# Reading a nanobody interface on a zinc uptake regulator

The target is a Fur-family zinc uptake regulator from Propionispora vibrioides: MNEIIAFLRKKDYRITVQRKAILESLVTCGQFFSAQQVFDNVKRTYQDISFDTIYRNLNLFSAFGLLQQIHLPKGDGSVFEITEEPHPHLICLRCGKIQCVDNTLVDLTVINEALWPGFTICRYSLEFYGYCSECRDAQRLSEERKETNVCI

The starting binder is a 123-residue nanobody: QVQLQESGGGLVQAGGSLRVSCAASGRTSGRYPMAWFRQAPGKEREFLAAMFFDIIAKYGDSVRGRFTISRDYAKNSVDLQLDGLRPEDTAVYYCAAGLSFNGLSNPESVKYWGQGTQVTVSS

Modelled complex:
Amino acid sequence: MNEIIAFLRKKDYRITVQRKAILESLVTCGQFFSAQQVFDNVKRTYQDISFDTIYRNLNLFSAFGLLQQIHLPKGDGSVFEITEEPHPHLICLRCGKIQCVDNTLVDLTVINEALWPGFTICRYSLEFYGYCSECRDAQRLSEERKETNVCI
Amino acid sequence: QVQLQESGGGLVQAGGSLRVSCAASGRTSGRYPMAWFRQAPGKEREFLAAMFFDIIAKYGDSVRGRFTISRDYAKNSVDLQLDGLRPEDTAVYYCAAGLSFNGLSNPESVKYWGQGTQVTVSS
Repeated sequence: MNEIIAFLRKKDYRITVQRKAILESLVTCGQFFSAQQVFDNVKRTYQDISFDTIYRNLNLFSAFGLLQQIHLPKGDGSVFEITEEPHPHLICLRCGKIQCVDNTLVDLTVINEALWPGFTICRYSLEFYGYCSECRDAQRLSEERKETNVCI
Repeated sequence: QVQLQESGGGLVQAGGSLRVSCAASGRTSGRYPMAWFRQAPGKEREFLAAMFFDIIAKYGDSVRGRFTISRDYAKNSVDLQLDGLRPEDTAVYYCAAGLSFNGLSNPESVKYWGQGTQVTVSS
């Protein structure tokens, strides 16, 4: 944690006014936010900023462990979450609701260098796709039981 | 598992100041964003402030300009400076930690709660 902050400060001429503005805009977003939402927020102040600049900074912050990137189904892209501790997510295929999962429910210690020699793991993303109880119940009430997704 | 312990509560006269502190212990790896809430008798828990690392703070509407959150890495603690206190600030003040910084403003998204420290403001 302090290592990430110290790393950013050691690269002090890389903490531009734009990068600080991007960081500040993140806390005005909801819990889960897209690169487009960040772009729209920052563009109000920095009209010449490109979407690519926003996306590169979001990827940089993800690499430093400031953000967790969450992959949406069906090529809907990604959203981001400000977090210091990576954790899994449940994503509803019908309504898009995203729920955080306690990382203690997934034993990641079984994934290590002994099983994957020659590979160093820096970060991960783990998403479970399915149906929230509300959407599952609504499907039952609407009658037709035509499942379009194979569930486990 | 993380344990959160608040301290610094007490009795203070209206207009006064108080500093509440929260020490985190039992961490194994990773860090959690931390926040302060309060709960007055008969009311729901109210978000006061959250701190992301030591660089970004977020404040609830009711405390704008009066309360200041800060973080002390040497002590592994997060503090809330309470200034300009009024009788309606009387409450139990809770330290909180959770997985998502922006989610911390919602009590239902909090993963760990402290036991609370009583702040009482006399008129």

The site combines a greasy helical patch on the target (Leu23, Leu26, Val27), nearby Leu66, a loop at Cys29 to Gln31, and an acidic stretch from Glu81 to Glu85. All structures and binding effects here are computed, and none has been tested in the lab. Numbering is sequential along each chain. Each mutant is a nanobody variant built on the template, the best design so far.

## The CDR3 tip and CDR2

The first mutant combines Tyr32Ile, Phe101Leu and Asn102Ala, for a large predicted loss. No reliable complex emerges. In the template, Phe101 lies against the target's Val27 and Ile82, while Asn102 hydrogen bonds to the target backbone at Leu26, Cys29 and Gly30. Alanine lacks the amide that probably makes those bonds.

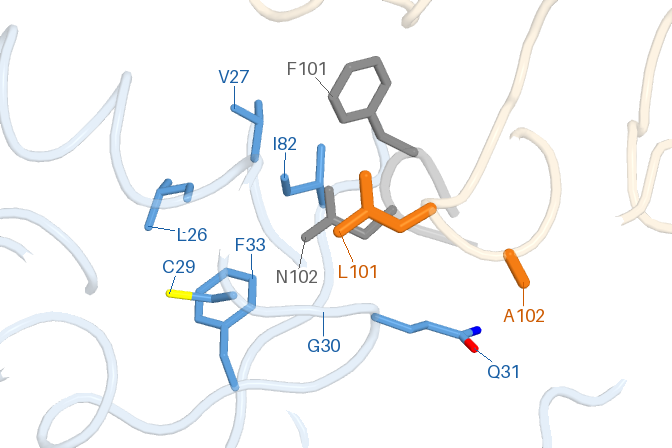
Phe101Leu and Asn102Ala near target Leu26, Val27, Gly30 and Ile82, with old side chains gray, new ones orange and target residues blue. Throughout, dashed lines are the polar contacts of just the one model drawn; only those that persist from model to model count as bonds in the text.

With Phe53Leu and Ser105Ile, computed binding goes up, and this mutant becomes the template. Leu53 keeps the ring's contact with target Leu66 but gives up Met1 and Glu84. Meanwhile, binder Phe52 reaches target Val27, Ile56 reaches Glu24 and Tyr73 reaches Met1. The smaller side chain may let CDR2 settle differently, though Ile105, which makes no lasting contact, could contribute indirectly.

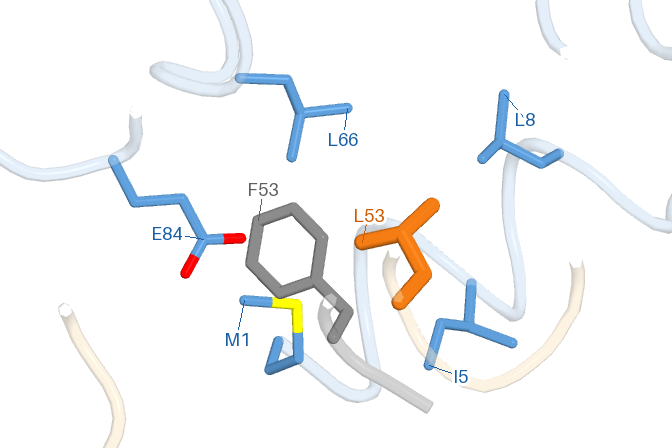
Phe53Leu beside target Met1, Leu66 and Glu84.

Leu53Phe with Asp54Asn is far inferior by the score, and the binder's placement becomes uncertain. Asp54 has a salt bridge to target Arg9 that neutral asparagine cannot keep. Since the starting design docks with Phe53, the lost charge is a plausible suspect.

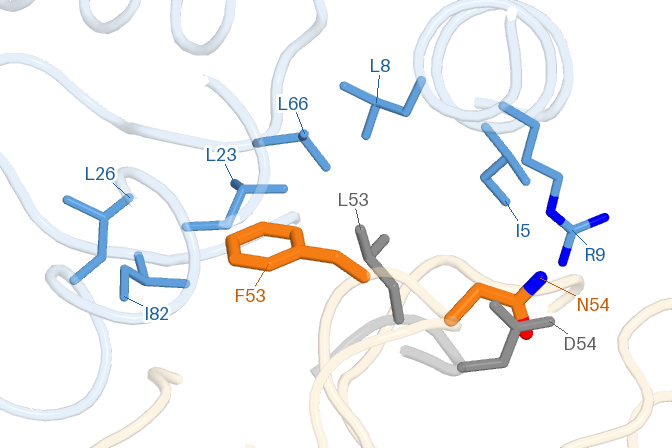
Leu53Phe and Asp54Asn near target Arg9, Leu23 and Leu66.

Ile56Phe, Phe101Leu and Asn102Arg together are expected to reduce affinity sharply, leaving no dependable pose. All three original residues touch target Val27, so reshaping them at once may spoil the fit around it. Arginine is also much longer than the asparagine that reaches the target's loop backbone.

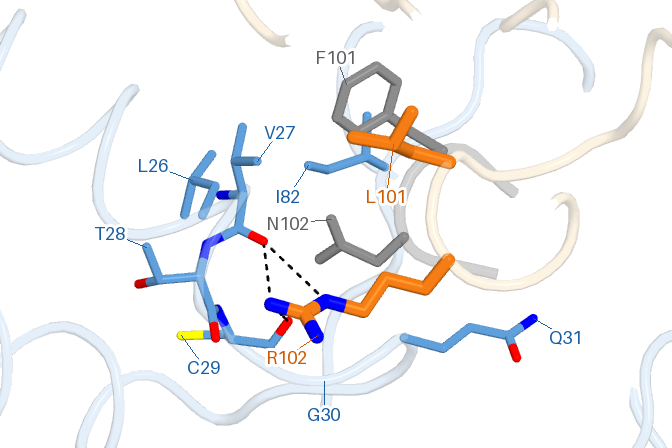
Asn102Arg and Phe101Leu near target Val27, Gly30 and Ile82.

## Along the acidic stretch

Arg31Met and Ser100Gly bring a large predicted loss, with no clear docking. The template's Arg31 hydrogen bonds to the backbone of target Glu84, and its Ser100 to target Glu81. Both substitutions remove polar groups facing an acidic surface.

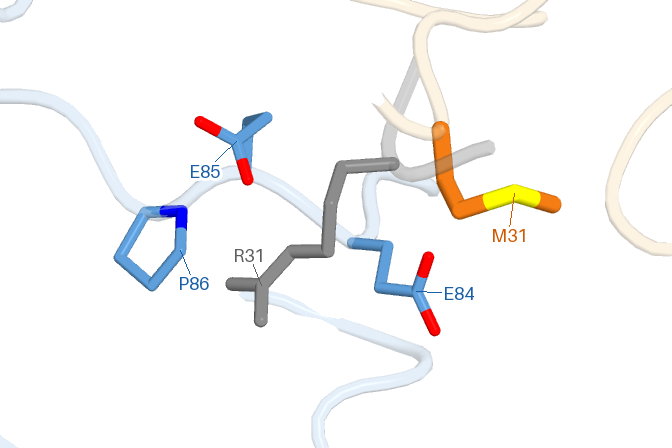
Arg31Met beside target Glu84, Glu85 and Pro86.

Computed binding falls steeply for Tyr32Asn, Ser100Thr and Asn102Met, and the model cannot settle on a complex. Tyr32 had rested against target Glu85. Threonine keeps the hydroxyl at 100 but adds a methyl near target Gln31 and Glu81, while methionine removes the amide at 102. Their effects cannot be separated.

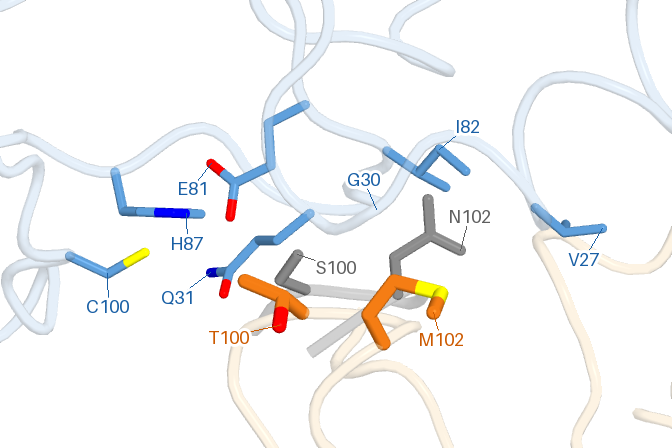
Asn102Met and Ser100Thr near target Gly30, Gln31 and Glu81.

Leu99Met plus Ser100Phe is also far inferior by the score, without a trustworthy pose. Leu99 had touched target Glu85 and His87 and bonded through its backbone to Thr83. Methionine is a modest change there, whereas phenylalanine replaces a small hydrogen bond donor with a bulky ring.

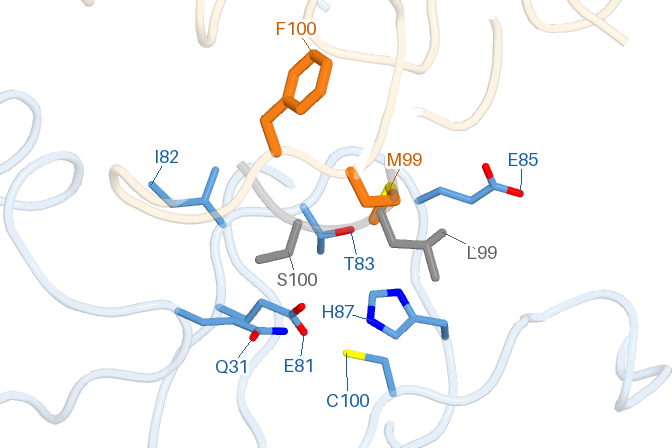
Leu99Met and Ser100Phe near target Glu81, Thr83 and His87.

Tyr32Arg, Pro33Ile and Ile56Leu yield a predicted gain, and all three carry forward. The binder shifts, and Arg32 now hydrogen bonds to the target backbone at Gly65, Thr83 and Glu84. Ile33 nestles against Thr83 and Glu84 and makes a backbone hydrogen bond to the latter, plausibly using the NH that proline lacks. Leu56 retains only target Val27, and Leu53 leaves target Leu66, but binder Ile55 picks up target Ile4. Better anchoring of CDR1 may outweigh the lost packing.

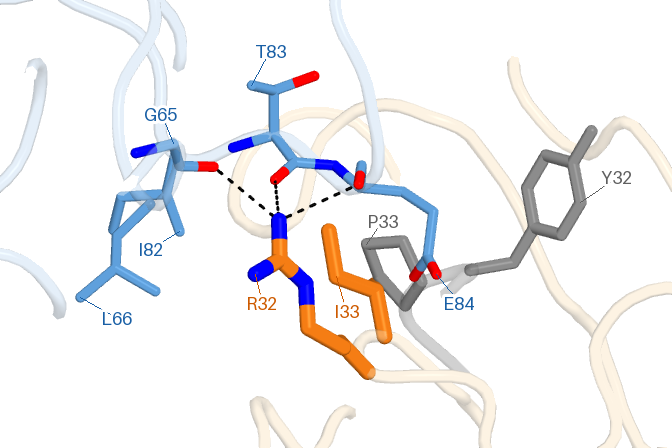
Tyr32Arg and Pro33Ile near target Gly65, Thr83 and Glu84, with the old binder laid onto the new pose.

On this template, Arg31Asp with Ser100Leu is expected to reduce affinity greatly, and no credible pose remains. Aspartate puts a negative charge where arginine lay against target Glu84. Leucine cannot supply serine's hydrogen bonds to target Gln31 and Glu81.

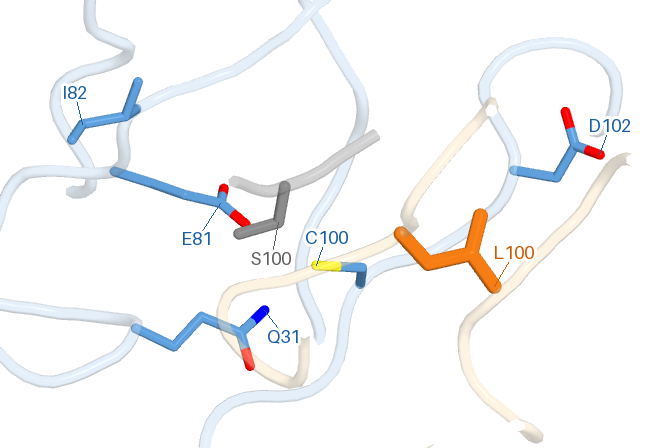
Ser100Leu, overlaid on the template's pose, near target Gln31 and Glu81.

A large predicted loss follows Phe52Arg, Ser100Trp and Lys111His, with the docking unresolved. Arginine brings charge to a hydrophobic contact with target Leu66 and Ile82, and tryptophan probably crowds serine's spot. Histidine, mostly neutral, is a poor stand-in for lysine's salt bridge to target Asp102.

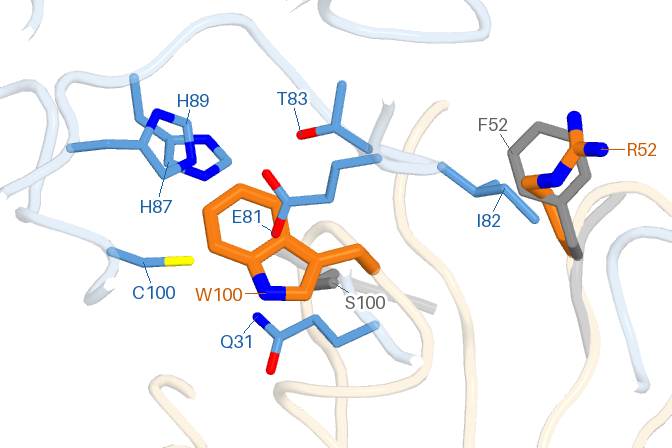
Ser100Trp and Phe52Arg, overlaid on the template's pose, near target Gln31, Glu81 and Ile82.

Ile33Val and Gly98Asn send computed binding far down. Valine keeps the backbone bond to target Glu84 but loses isoleucine's packing, while Asn98 now presses against Glu84. The binder moves, and its Ile55 and Lys58 release target Ile4 and Val27. A shorter residue at 33 and a larger one at 98 may together tilt it away from those contacts.

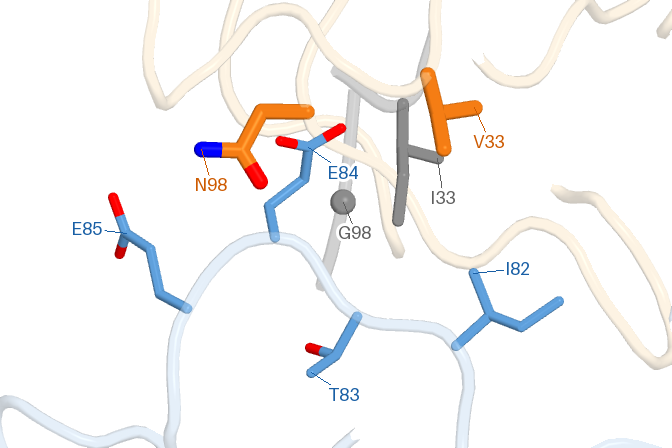
Ile33Val and Gly98Asn beside target Thr83 and Glu84.

The mutant with Arg32Asn, Ile33Lys and Asp54Asn is far inferior by the score and has no convincing placement. Asp54 now only grazes the target, so CDR1 is the likelier cause. Asparagine probably cannot span arginine's backbone partners, and lysine may fit poorly against target Thr83 and Glu84.

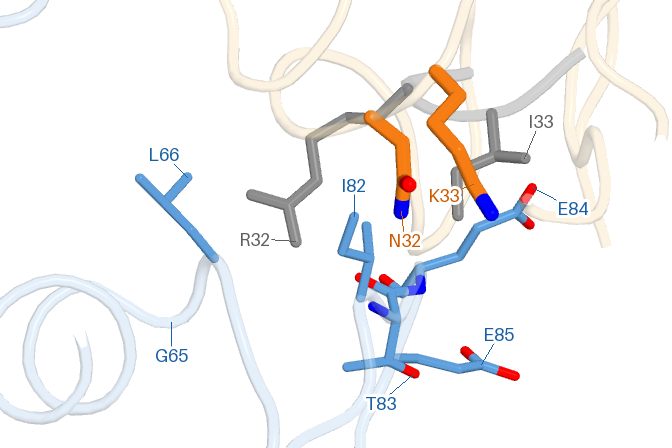
Arg32Asn and Ile33Lys near target Gly65, Thr83 and Glu84.

## The helical patch and the base of CDR3

Ile55Phe and Lys58Trp are expected to reduce affinity substantially, and the complex becomes ill-defined. Ile55 had touched target Ile4, while Lys58 lay against target Val27 and hydrogen bonded to its backbone. Rigid rings may be too bulky here.

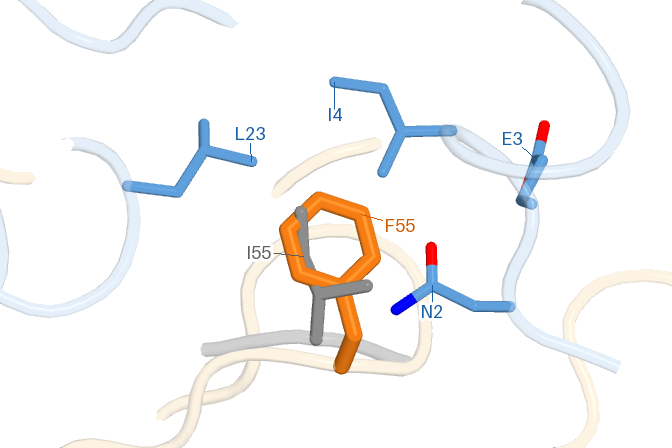
Ile55Phe, overlaid on the template's pose, near target Ile4 and Leu23.

Ala57Ile with Leu99Tyr gives a large predicted loss. Ile57 finds no steady partner. Tyr99 reaches target Asp102 with a hydrogen bond, but leaves Glu85 and His87, and its backbone bond moves from Glu84 to Thr83. In the shifted pose, binder Arg32 loses its bonds to the target backbone at Gly65 and Glu84, which may cost more than the new contacts return.

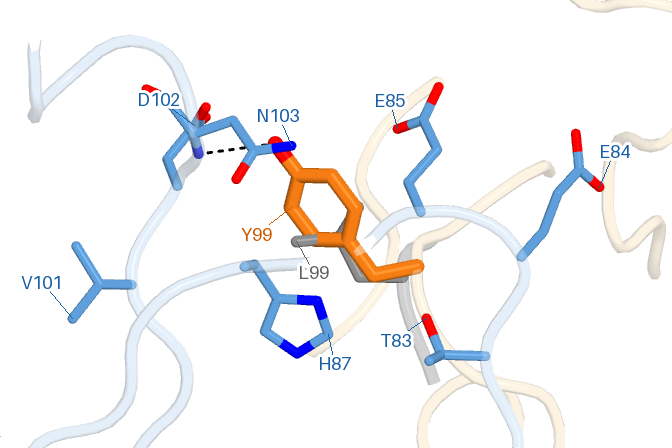
Leu99Tyr near target Thr83, His87 and Asp102.

For Leu56Ile and Leu99Ile, computed binding goes down sharply. Both isoleucines keep the contacts of the leucines they replace. Binder Lys58 stops leaning on target Val27, but CDR1 gains contacts, so the interface does not explain a drop this large.

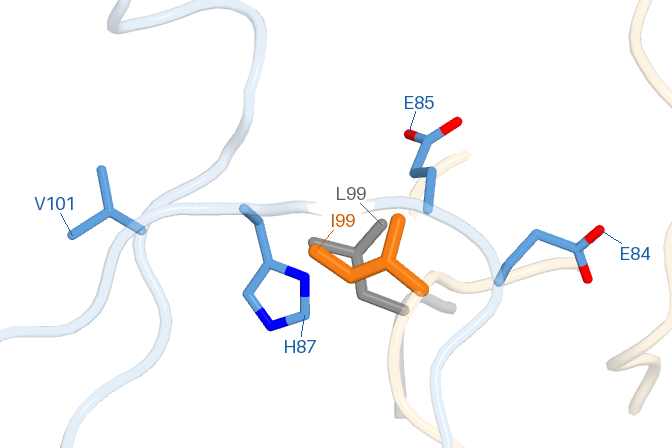
Leu99Ile beside target Glu84, Glu85 and His87.

## CDR1 and CDR3 around the target's Glu84

Ser29Lys, Gly30Val and Leu99Pro are superior by the score and form the new template. Lys29 makes a salt bridge to target Glu85 where serine had no steady contact, and binder Arg31 gains one to Glu84. Val30 only brushes the target. Pro99 gives up packing against target Glu85 and His87 but keeps the backbone bond to Glu84. Charge pairing and a stiffer CDR3 are both plausible contributors.

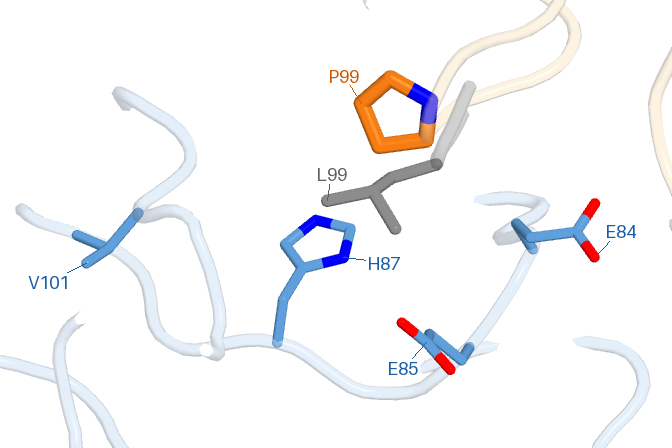
Leu99Pro beside target Glu84, Glu85 and His87.

Pro99Val with Asn102Met brings a predicted loss. Valine restores contact with target Glu85 and His87. Methionine touches target Gly30 and Gln31 but loses asparagine's hydrogen bonds to the loop backbone, suggesting that extra packing does not replace them.

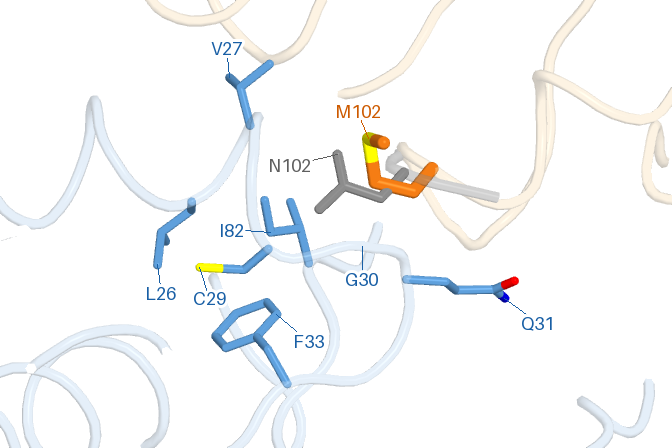
Asn102Met near target Leu26, Cys29, Gly30 and Gln31.

Arg31Met, Ile33Val and Phe101Trp are far inferior by the score, with no well-supported pose. Methionine forfeits the salt bridge to target Glu84, and valine trims the packing beside it. Tryptophan may be too large where Phe101 meets target Ile82 and pairs with its backbone.

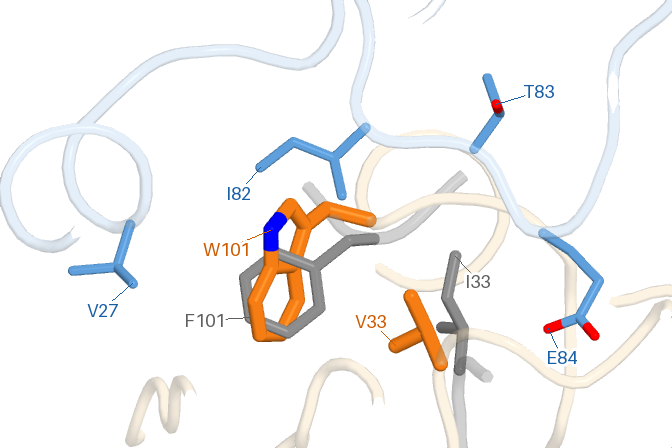
Phe101Trp and Ile33Val, overlaid on the template's pose, near target Ile82, Thr83 and Glu84.

## What this target wants

The best design carries Ser29Lys, Gly30Val, Tyr32Arg, Pro33Ile, Phe53Leu, Ile56Leu, Leu99Pro and Ser105Ile. It has a confidently modeled interface and a large predicted gain over the start.

Its sequence is: QVQLQESGGGLVQAGGSLRVSCAASGRTKVRRIMAWFRQAPGKEREFLAAMFLDILAKYGDSVRGRFTISRDYAKNSVDLQLDGLRPEDTAVYYCAAGPSFNGLINPESVKYWGQGTQVTVSS

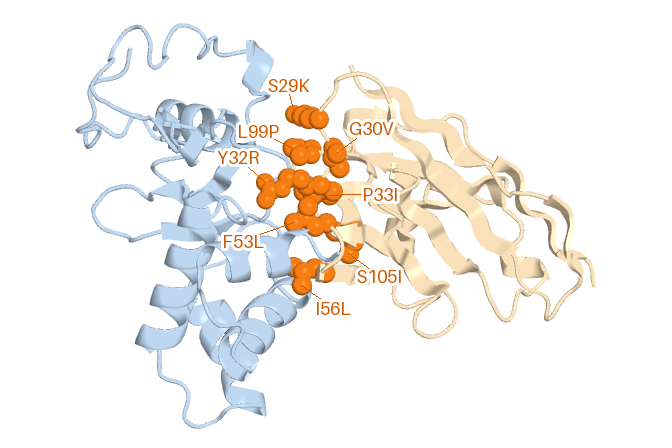
The whole final complex, with the target pale blue, the binder pale orange and side chains that differ from the start as orange spheres.

Because substitutions always came in groups, each position's role is an inference. The predictions favor a positively charged CDR1, with Lys29 and Arg31 pairing with target Glu85 and Glu84, Arg32 reaching the target backbone, and Ile33 packing alongside. In CDR2, they favor hydrophobic Phe52 against target Leu66 and Ile82, with aliphatic Ile55 and Leu56 on the helices and Lys58 at the backbone of target Val27.

In CDR3, the favored arrangement has Pro99 and Phe101 pairing backbones with target Glu84 and Ile82. Small, polar Ser100 meets target Glu81, Asn102 holds the target's loop backbone, and Lys111 pairs with target Asp102. Every mutant that replaces the binder's Arg31, Ser100, Phe101 or Asn102 is a predicted loss. The models argue against removing those residues, putting negative charge beside the target's glutamates, or adding bulky rings at binder positions 55, 58, 99 and 100.